The binder covers a largely helical surface of an actinomycete DinB family protein. A helix near the target's N-terminus offers aliphatic and charged side chains, a helix near its C-terminus presents a tryptophan and a phenylalanine, and neighbouring loops add further aromatic and acidic groups.

Target sequence: MPLVEAELDRRHPDRPKFRPTTPDGFREAWDLNERLWEATVARARRLPPDRLHESVDGEWSFIQTLRHLAFATESESWVGRCILGDSSPWHPLSLPWDQMDPRPGVPHDRDARPSLDEALALRLEGMAMTRRMVGSLTDERLDSRTEPLMGPGWPDEGETFPVRECLLVVLNEEWWHRIFAERDLAALEERG

Starting minibinder, 63 residues: MFFYSRAFKLIYLFTLKNYFPDTEEIYEFFSKNFGTDIDEFEELLDKVDKFEDVEELLDYLGI

Co-folded model of the target and the binder:
């Protein structure tokens, strides 16, 4: 992957900022991510609501993307369940990837069509949770592992992960999904 | 997860062809790790074979 990574960094000078190494670096990355996503959401709001449910080139719709970011990255998986040990029930609008093996209590209502505001309510709750977590992040915590996961869900019970890797996965998901969301929004804007 | 998107599968397949000349081995990896069926895999492979380098791949993807 080095050739692909180098070309992505050349095309996207902000990309290295999404691979921080220090607690302050993670706080700065999350601030940047929030600002960039706020702009992307503002762009999306200018489209007719039905357009936000359309796929471009086989990618998830904009709404599905928001639902997936809430599921896999922030409130319910890598931050909430893994780092914070949260055992709250999965939100029904959370969207795992299509090929995930079924898990008790994990929703998979791919065809749900929440409004933008409904999807954002879920998404922003998770983003706020992540902001609070990185806000208190220390070197010691960043270099630690999660406690073994308790109860059914995703990731699997008994797993542990480096906290650093959980956060890097979240930032990677945030970066990739926004890049493709922006490409897709441009395509949707060109069609009436 | 983004790693299950068509775009990532193209990027990853482009990379793997440099390490595994036998496309059956790559297919087995994709089937096991991404749930890709043979029809999808052959379509991805046909597309990837048209790119000469990573720049052409990323240009095609619009990123």
């Amino acid at each position: 992957m080095p050739l692909v990574e180098a070309e992505l960094d050349r095309r996207h000078p902000d990309r290295p900022k999404f691979r921080p190494t220090t607690p302050d670096g993670f706080r700065e990355a999350w601030d940047l991510n929030e600002r960039l996503w706020e702009a992307t959401v503002a762009r999306a709001r200018r489209l007719p609501p039905d357009r936000l449910h359309e796929s471009v080139d086989g990618e998830w719709s904009f709404i599905q993307t928001l639902r997936h970011l809430a599921f896999a990255t922030e409130s319910e998986s890598w931050v909430g369940r893994c780092i914070l040990g949260d055992s709250s029930p999965w939100h029904p609008l959370s969207l795992p990837w299509d090929q995930m093996d079924p898990r008790p209590g994990v929703p998979h209502d791919r065809d749900a069509r929440p409004s933008l505001d409904e999807a954002l309510a879920l998404r922003l709750e998770g983003m706020a949770m992540t902001r609070r977590m990185v806000g208190s992040l220390t070197d010691e915590r960043l270099d630690s592992r999660t406690e073994p996961l308790m109860g059914p869900g995703w990731p699997d019970e008994g797993e542990t992960f480096p906290v650093r890797e959980c956060l890097l996965v979240v930032l990677n998901e945030e970066w990739w999904h926004r890049i493709f969301a922006e490409r897709d929004l441009a395509a949707l804007e060109e069609r009436g | 997860m983004f790693f299950y998107s068509r775009a990532f599968k193209l990027i990853y397949l482009f990379t793997l062809k440099n390490y595994f000349p036998d496309t059956e081995e790559i297919y087995e990896f994709f089937s096991k790790n991404f749930g890709t069926d043979i029809d999808e895999f052959e379509e991805l492979l046909d597309k990837v074979d048209k790119f000469e380098d990573v720049e052409e791949l990323l240009d095609y993807l619009g990123i």

All structures and effects on binding are estimated by computation, and none is measured. Each mutant is built on and compared with the template, the best design up to that point. Replacements always refer to the binder, and target residues are identified as such.

## Mutant 1

E55→D shortens a glutamate that lies against the like-charged target E7 and makes a backbone hydrogen bond to target R11. L61→K replaces a leucine whose backbone bonds to target R183. Predicted binding is greatly reduced. The complex is too uncertain to interpret, so the loss cannot be traced to particular contacts.

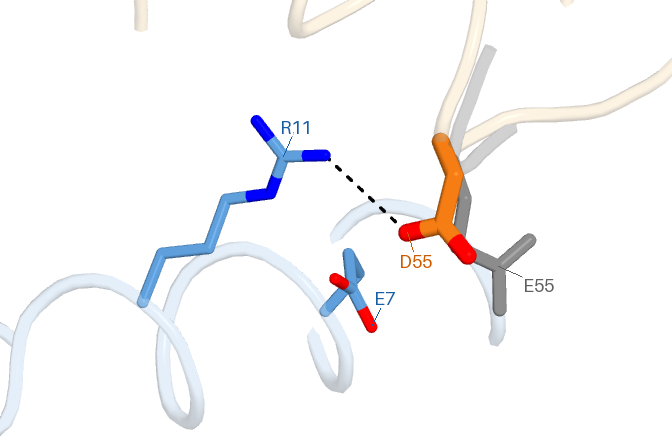
E55→D is shown beside target E7 and R11, with the old side chain gray, the new one orange and target residues blue. In every panel, a dashed line is a polar contact in that particular model; the discussion ignores those that don't recur across predictions.

## Mutant 2

F3→I, F8→Y and V54→P come together. Binder F3 only grazes target N172 and E173, F8 has no consistent partner, and V54 rests on target V4 and E7. Predicted binding is improved, and this mutant becomes the template.

I3 now fits against target E173 and W176, Y8 covers target W176 and F180, and P54 adds target L3. Binder S5 also meets target F180, while the backbones of binder R6 and A7 bond to target E59, although binder F2 leaves target W176. Better burial of hydrophobic surface probably contributes, but no single replacement can be credited.

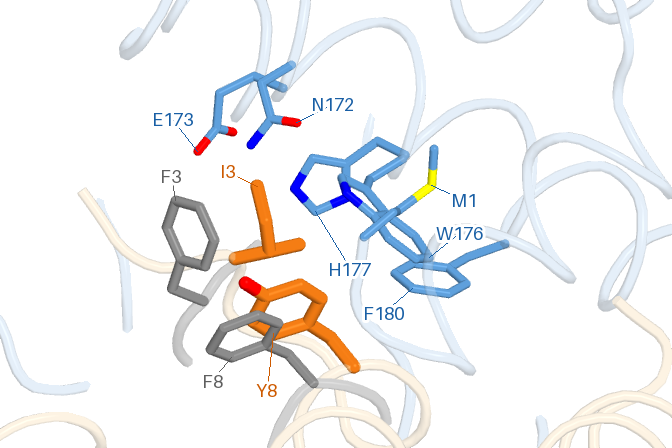
F3→I and F8→Y are shown with target E173, W176 and F180.

## Mutant 3

I3→Y alters the residue touching target E173 and W176, and E55→L removes the negative charge beside target E7. Computed binding goes down sharply. Y3 lies instead against target W60 and hydrogen-bonds to the backbone of target G58, while L55 retains target E7 and R11. Tyrosine may be too large for the isoleucine's site, outweighing any relief of charge repulsion.

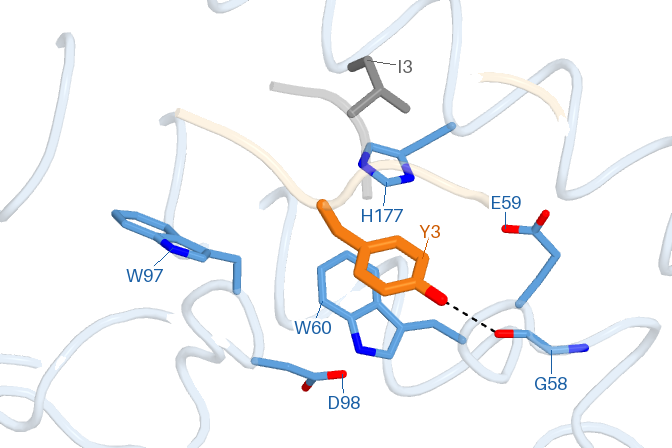
I3→Y is shown near target G58 and W60, with the old binder superimposed on the new pose.

## Mutant 4

I11→F and P54→Y put aromatic rings at two contact points, the first on target W176 and the second on target L3, V4 and E7. This mutant is a far poorer predicted binder. Crowding is conceivable, but no reliable bound arrangement emerges to confirm it.

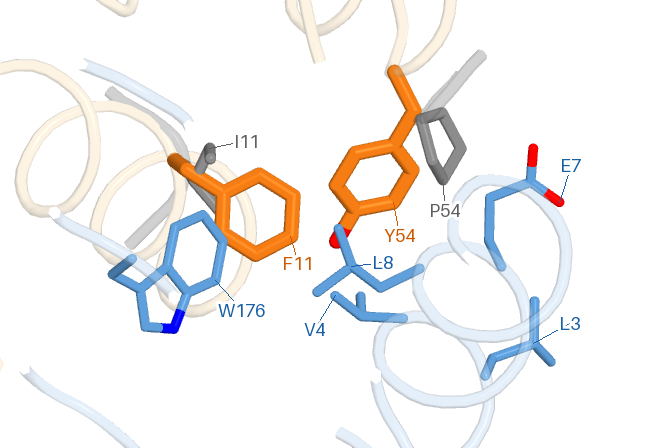
I11→F and P54→Y appear with target L3, V4, E7 and W176.

## Mutant 5

I3→F restores phenylalanine against target E173 and W176. It comes with R6→K, where the backbone bonds to target E59, and I26→L, which lies outside the interface. The combination is predicted to impair binding. F3 keeps both partners and adds target H177, K6 preserves the backbone bond, and L26 remains unengaged, so the contacts do not explain the decline.

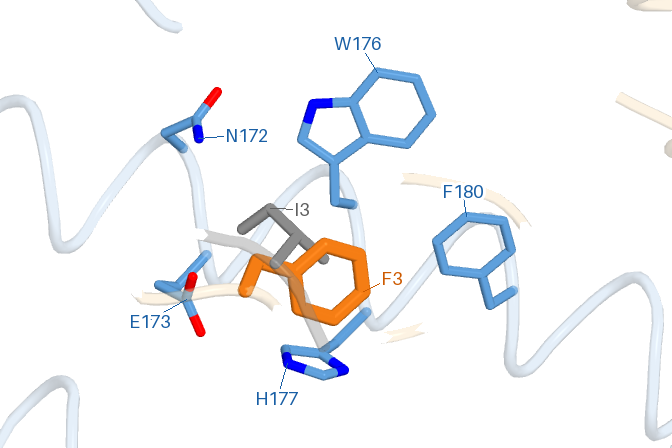
I3→F is drawn beside target E173, W176 and H177.

## Mutant 6

N18→Q lengthens an amide side chain that has no lasting contact, and G62→D replaces a glycine that just brushes target R183. The mutant outperforms the template in silico, and both replacements are carried forward.

Q18 hydrogen-bonds to the backbone of target P2 and V4 and touches target L3, while D62 lies against target R183. Binder F14 and P54 gain target M1 and P2, respectively, though binder R6 loses its backbone bond. The extra methylene plausibly lets the amide reach the target's N-terminus. Aspartate may also suit the nearby arginine, although no salt bridge is seen.

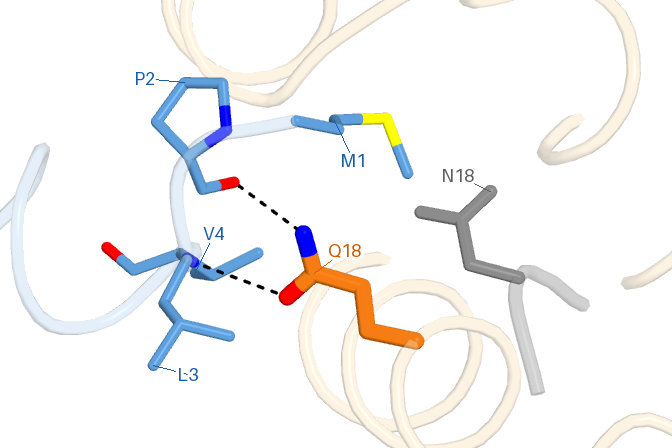
N18→Q is shown with target M1, P2, L3 and V4.

## Mutant 7

Y4→N, S5→A and Q18→G shrink side chains that touch target W97, target F180 and the target's N-terminus, respectively. Predicted binding is reduced. A5 still meets target F180, but N4 only skims target E59 and Q99, G18 has no stable partner, and binder F14 releases target M1. Losing the aromatic contact and the amide's hydrogen bonds is the likely cost, and glycine may also loosen the helix.

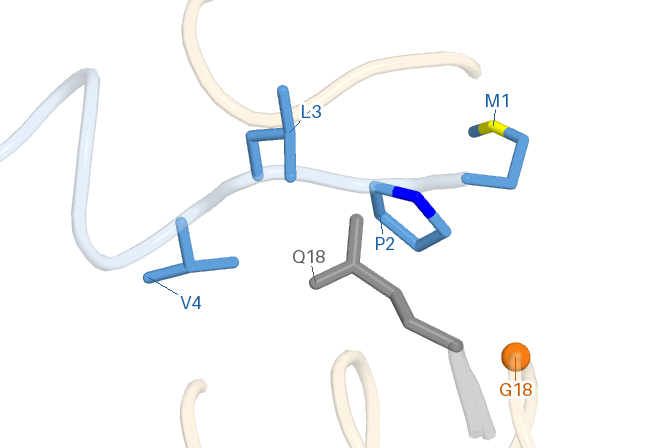
Q18→G appears alongside target M1, P2, L3 and V4.

## Mutant 8

Y8→I removes the ring lying on target W176 and F180, and E55→D shortens the acid near target E7 and R11. Computed binding goes down. I8 touches the same aromatic pair, and D55 forms salt bridges with target R10 and R11 while staying close to target E7. Binder S5 loses target F180. Isoleucine may cover the rings less effectively than tyrosine, and the new salt bridges do not rescue the pair.

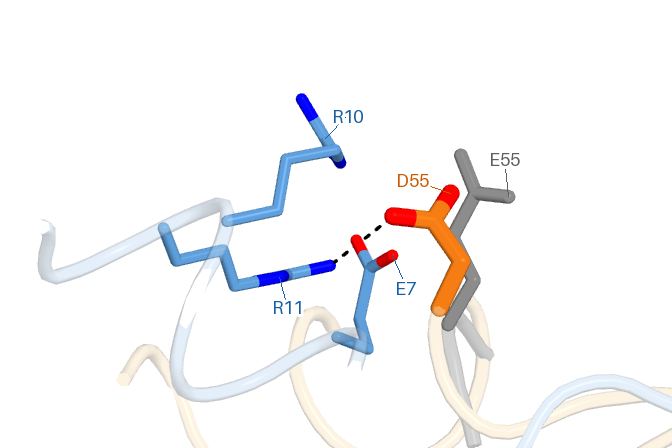
E55→D is drawn with target E7, R10 and R11.

## Mutant 9

A7→P replaces an alanine that touches target F180 and bonds through its backbone to target E59. Y19→E changes a residue in marginal contact with target L3. Predicted binding is essentially unchanged, and the template is retained. P7 keeps target F180 but loses the hydrogen bond, consistent with proline's lack of an amide hydrogen, and E19 finds no partner. A renewed backbone bond from binder R6 to target E59 may compensate.

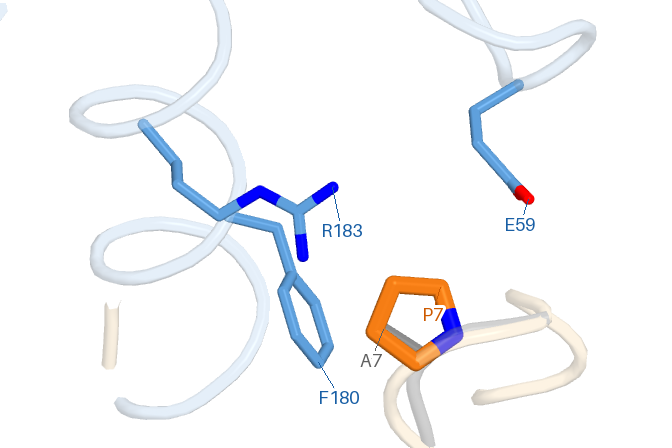
A7→P is shown near target E59, F180 and R183.

## Mutant 10

S5→A removes a hydroxyl beside target F180, and R6→K exchanges a basic residue that now scarcely reaches target E59. Computed binding stays about level, so neither is kept. A5 maintains its contact, while K6 rests on target G58 and E59 and makes a backbone bond to the latter. This apparent tolerance suggests that the declines in mutants 5 and 7 arise from their other replacements.

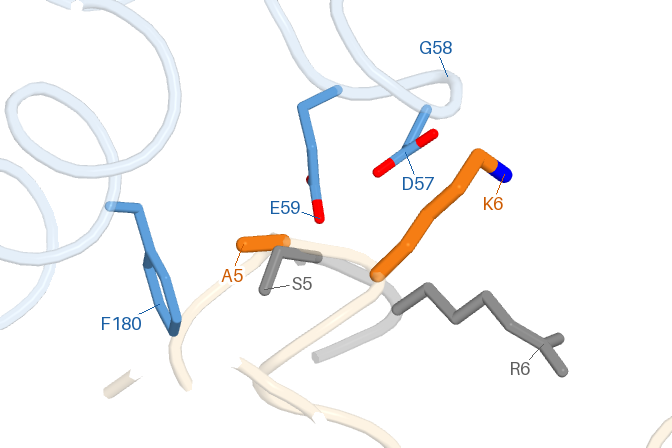
R6→K and S5→A appear with target G58, E59 and F180.

## Mutant 11

Y8→W enlarges the ring on target W176 and F180, and P54→Y replaces the proline nestled against the target's N-terminus. I63→L alters a residue that touches target I179 and F180 and has a backbone bond to target H12. The mutant underperforms severely in silico.

W8 keeps both partners, but Y54 retains only target L3 and V4, and L63 only target F180. Binder F14 and Q18 also lose N-terminal contacts, despite gains by binder M1 and Y4 elsewhere. Together with mutant 4, this suggests that tyrosine is too bulky at position 54.

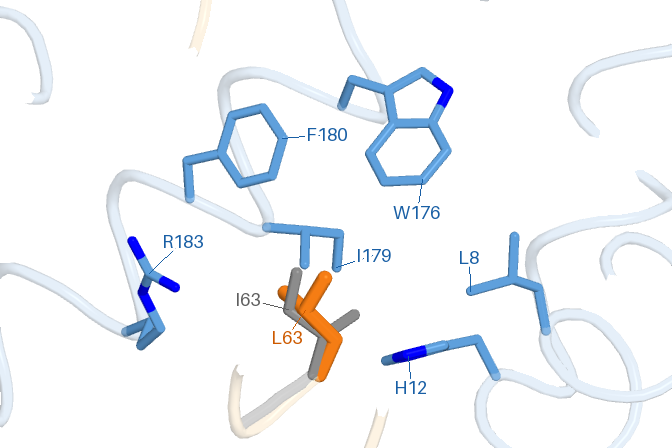
I63→L is shown among target H12, I179 and F180.

## Mutant 12

Y8→I, facing target W176 and F180, is now paired with L58→F, where leucine contacts target E7, L8 and R11. These replacements are predicted to impair binding greatly. I8 keeps its partners and F58 adds target V4, but binder Q18 loses its bond to that valine and binder S5 leaves target F180. The larger ring may disturb the N-terminal contacts, compounding any cost of I8.

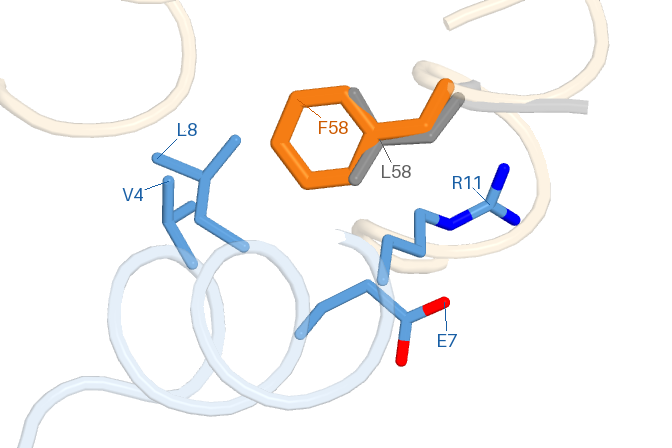
L58→F is drawn beside target V4, E7, L8 and R11.

## Mutant 13

F2→G removes a ring that hardly engages target E173, and S5→K puts a long, basic side chain at a contact with target F180. The result is a better predicted binder and becomes the template.

G2 remains peripheral, whereas K5 lies along target F180 and E59 and forms salt bridges with target E59 and D184. Binder R6 regains its backbone bond to target E59. Lysine seems well matched, offering methylenes to the ring and a charge to the two acids, although G2 may contribute too.

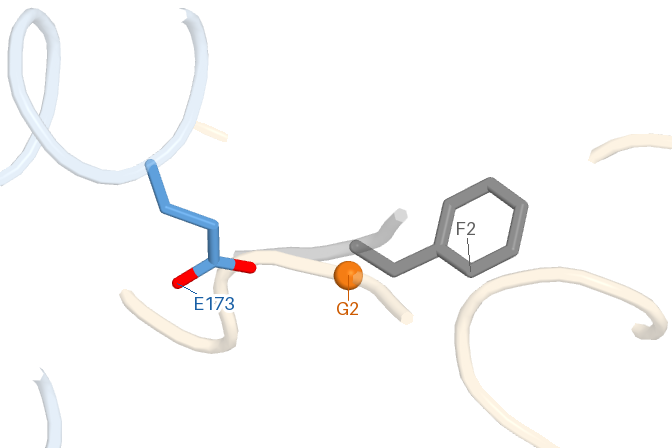
F2→G is shown next to target E173.

## Mutant 14

E52→R reverses a charge in glancing contact with target M1, and I63→L shifts the branch point of the side chain on target I179 and F180. Predicted binding is reduced. R52 stays marginal, while L63 keeps target F180 and the backbone bond to target H12 but loses target I179. The same loss occurs in mutant 11, suggesting that isoleucine's shape fits better here.

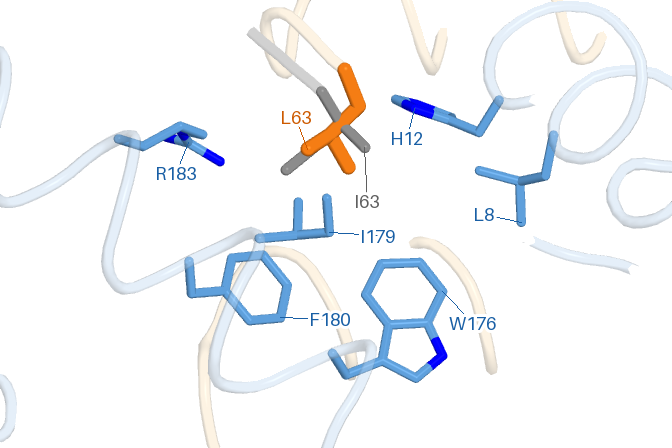
I63→L appears with target H12, I179 and F180.

## Mutant 15

I3→F enlarges the residue on target E173 and W176, and F14→Y adds a hydroxyl to the ring on target M1 and V4. The mutant underperforms the template in silico. F3 trades both partners for target H177, and Y14 keeps only target V4. Either loss could matter, although every mutant that returns a ring to position 3 fares worse, pointing to a preference for a compact side chain.

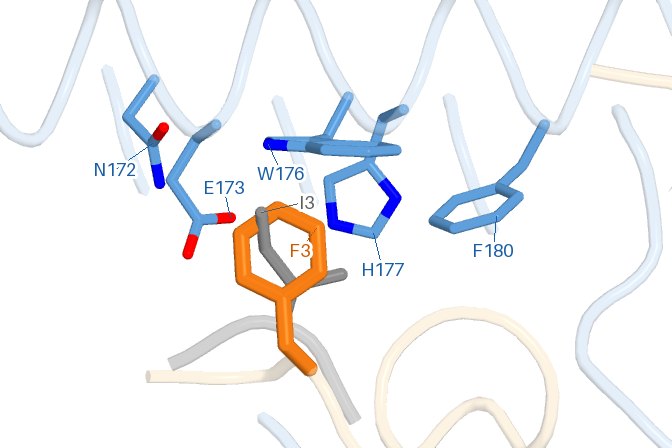
I3→F is shown among target E173, W176 and H177.

## What the predictions favor

Mutant 13 is the best design overall and a far better predicted binder than the starting sequence. It carries F2→G, F3→I, S5→K, F8→Y, N18→Q, V54→P and G62→D.

Final sequence: MGIYKRAYKLIYLFTLKQYFPDTEEIYEFFSKNFGTDIDEFEELLDKVDKFEDPEELLDYLDI

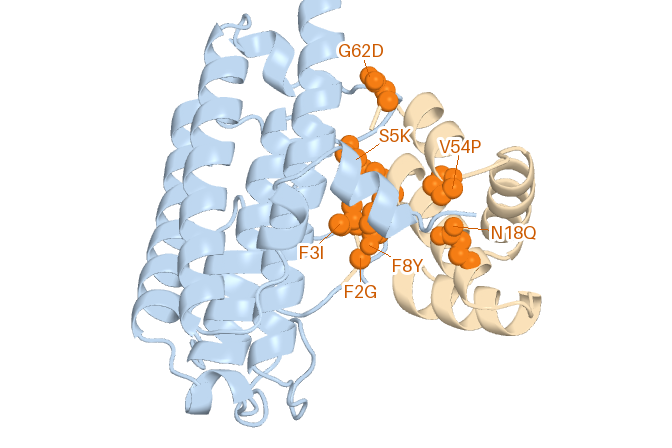
The whole final complex is shown with the target pale blue, the binder pale orange and the side chains that differ from the start as orange spheres.

Because replacements always come in groups, individual preferences remain inferences. The predictions favor covering target W176 and F180 with compact hydrophobic residues at binder positions 3, 7 and 11 and a tyrosine at 8, with isoleucine at 63 extending to target I179. Beside this patch, they favor a lysine at 5 between target E59 and D184, and a tyrosine at 4 against target W97.

At the target's N-terminal end, the favored binder offers phenylalanine at 14, a glutamine at 18 to bond with the backbone, proline at 54 and leucine at 58. Binder D59 pairs with target R11, and binder D62 lies against target R183.

The predictions argue against aromatic rings at binder positions 3 and 54, and more tentatively at 11 and 58. They also disfavor isoleucine at 8, leucine at 63 and trimming positions 4 and 18 together. Close fit appears to matter more on this surface than side-chain size or added contacts alone.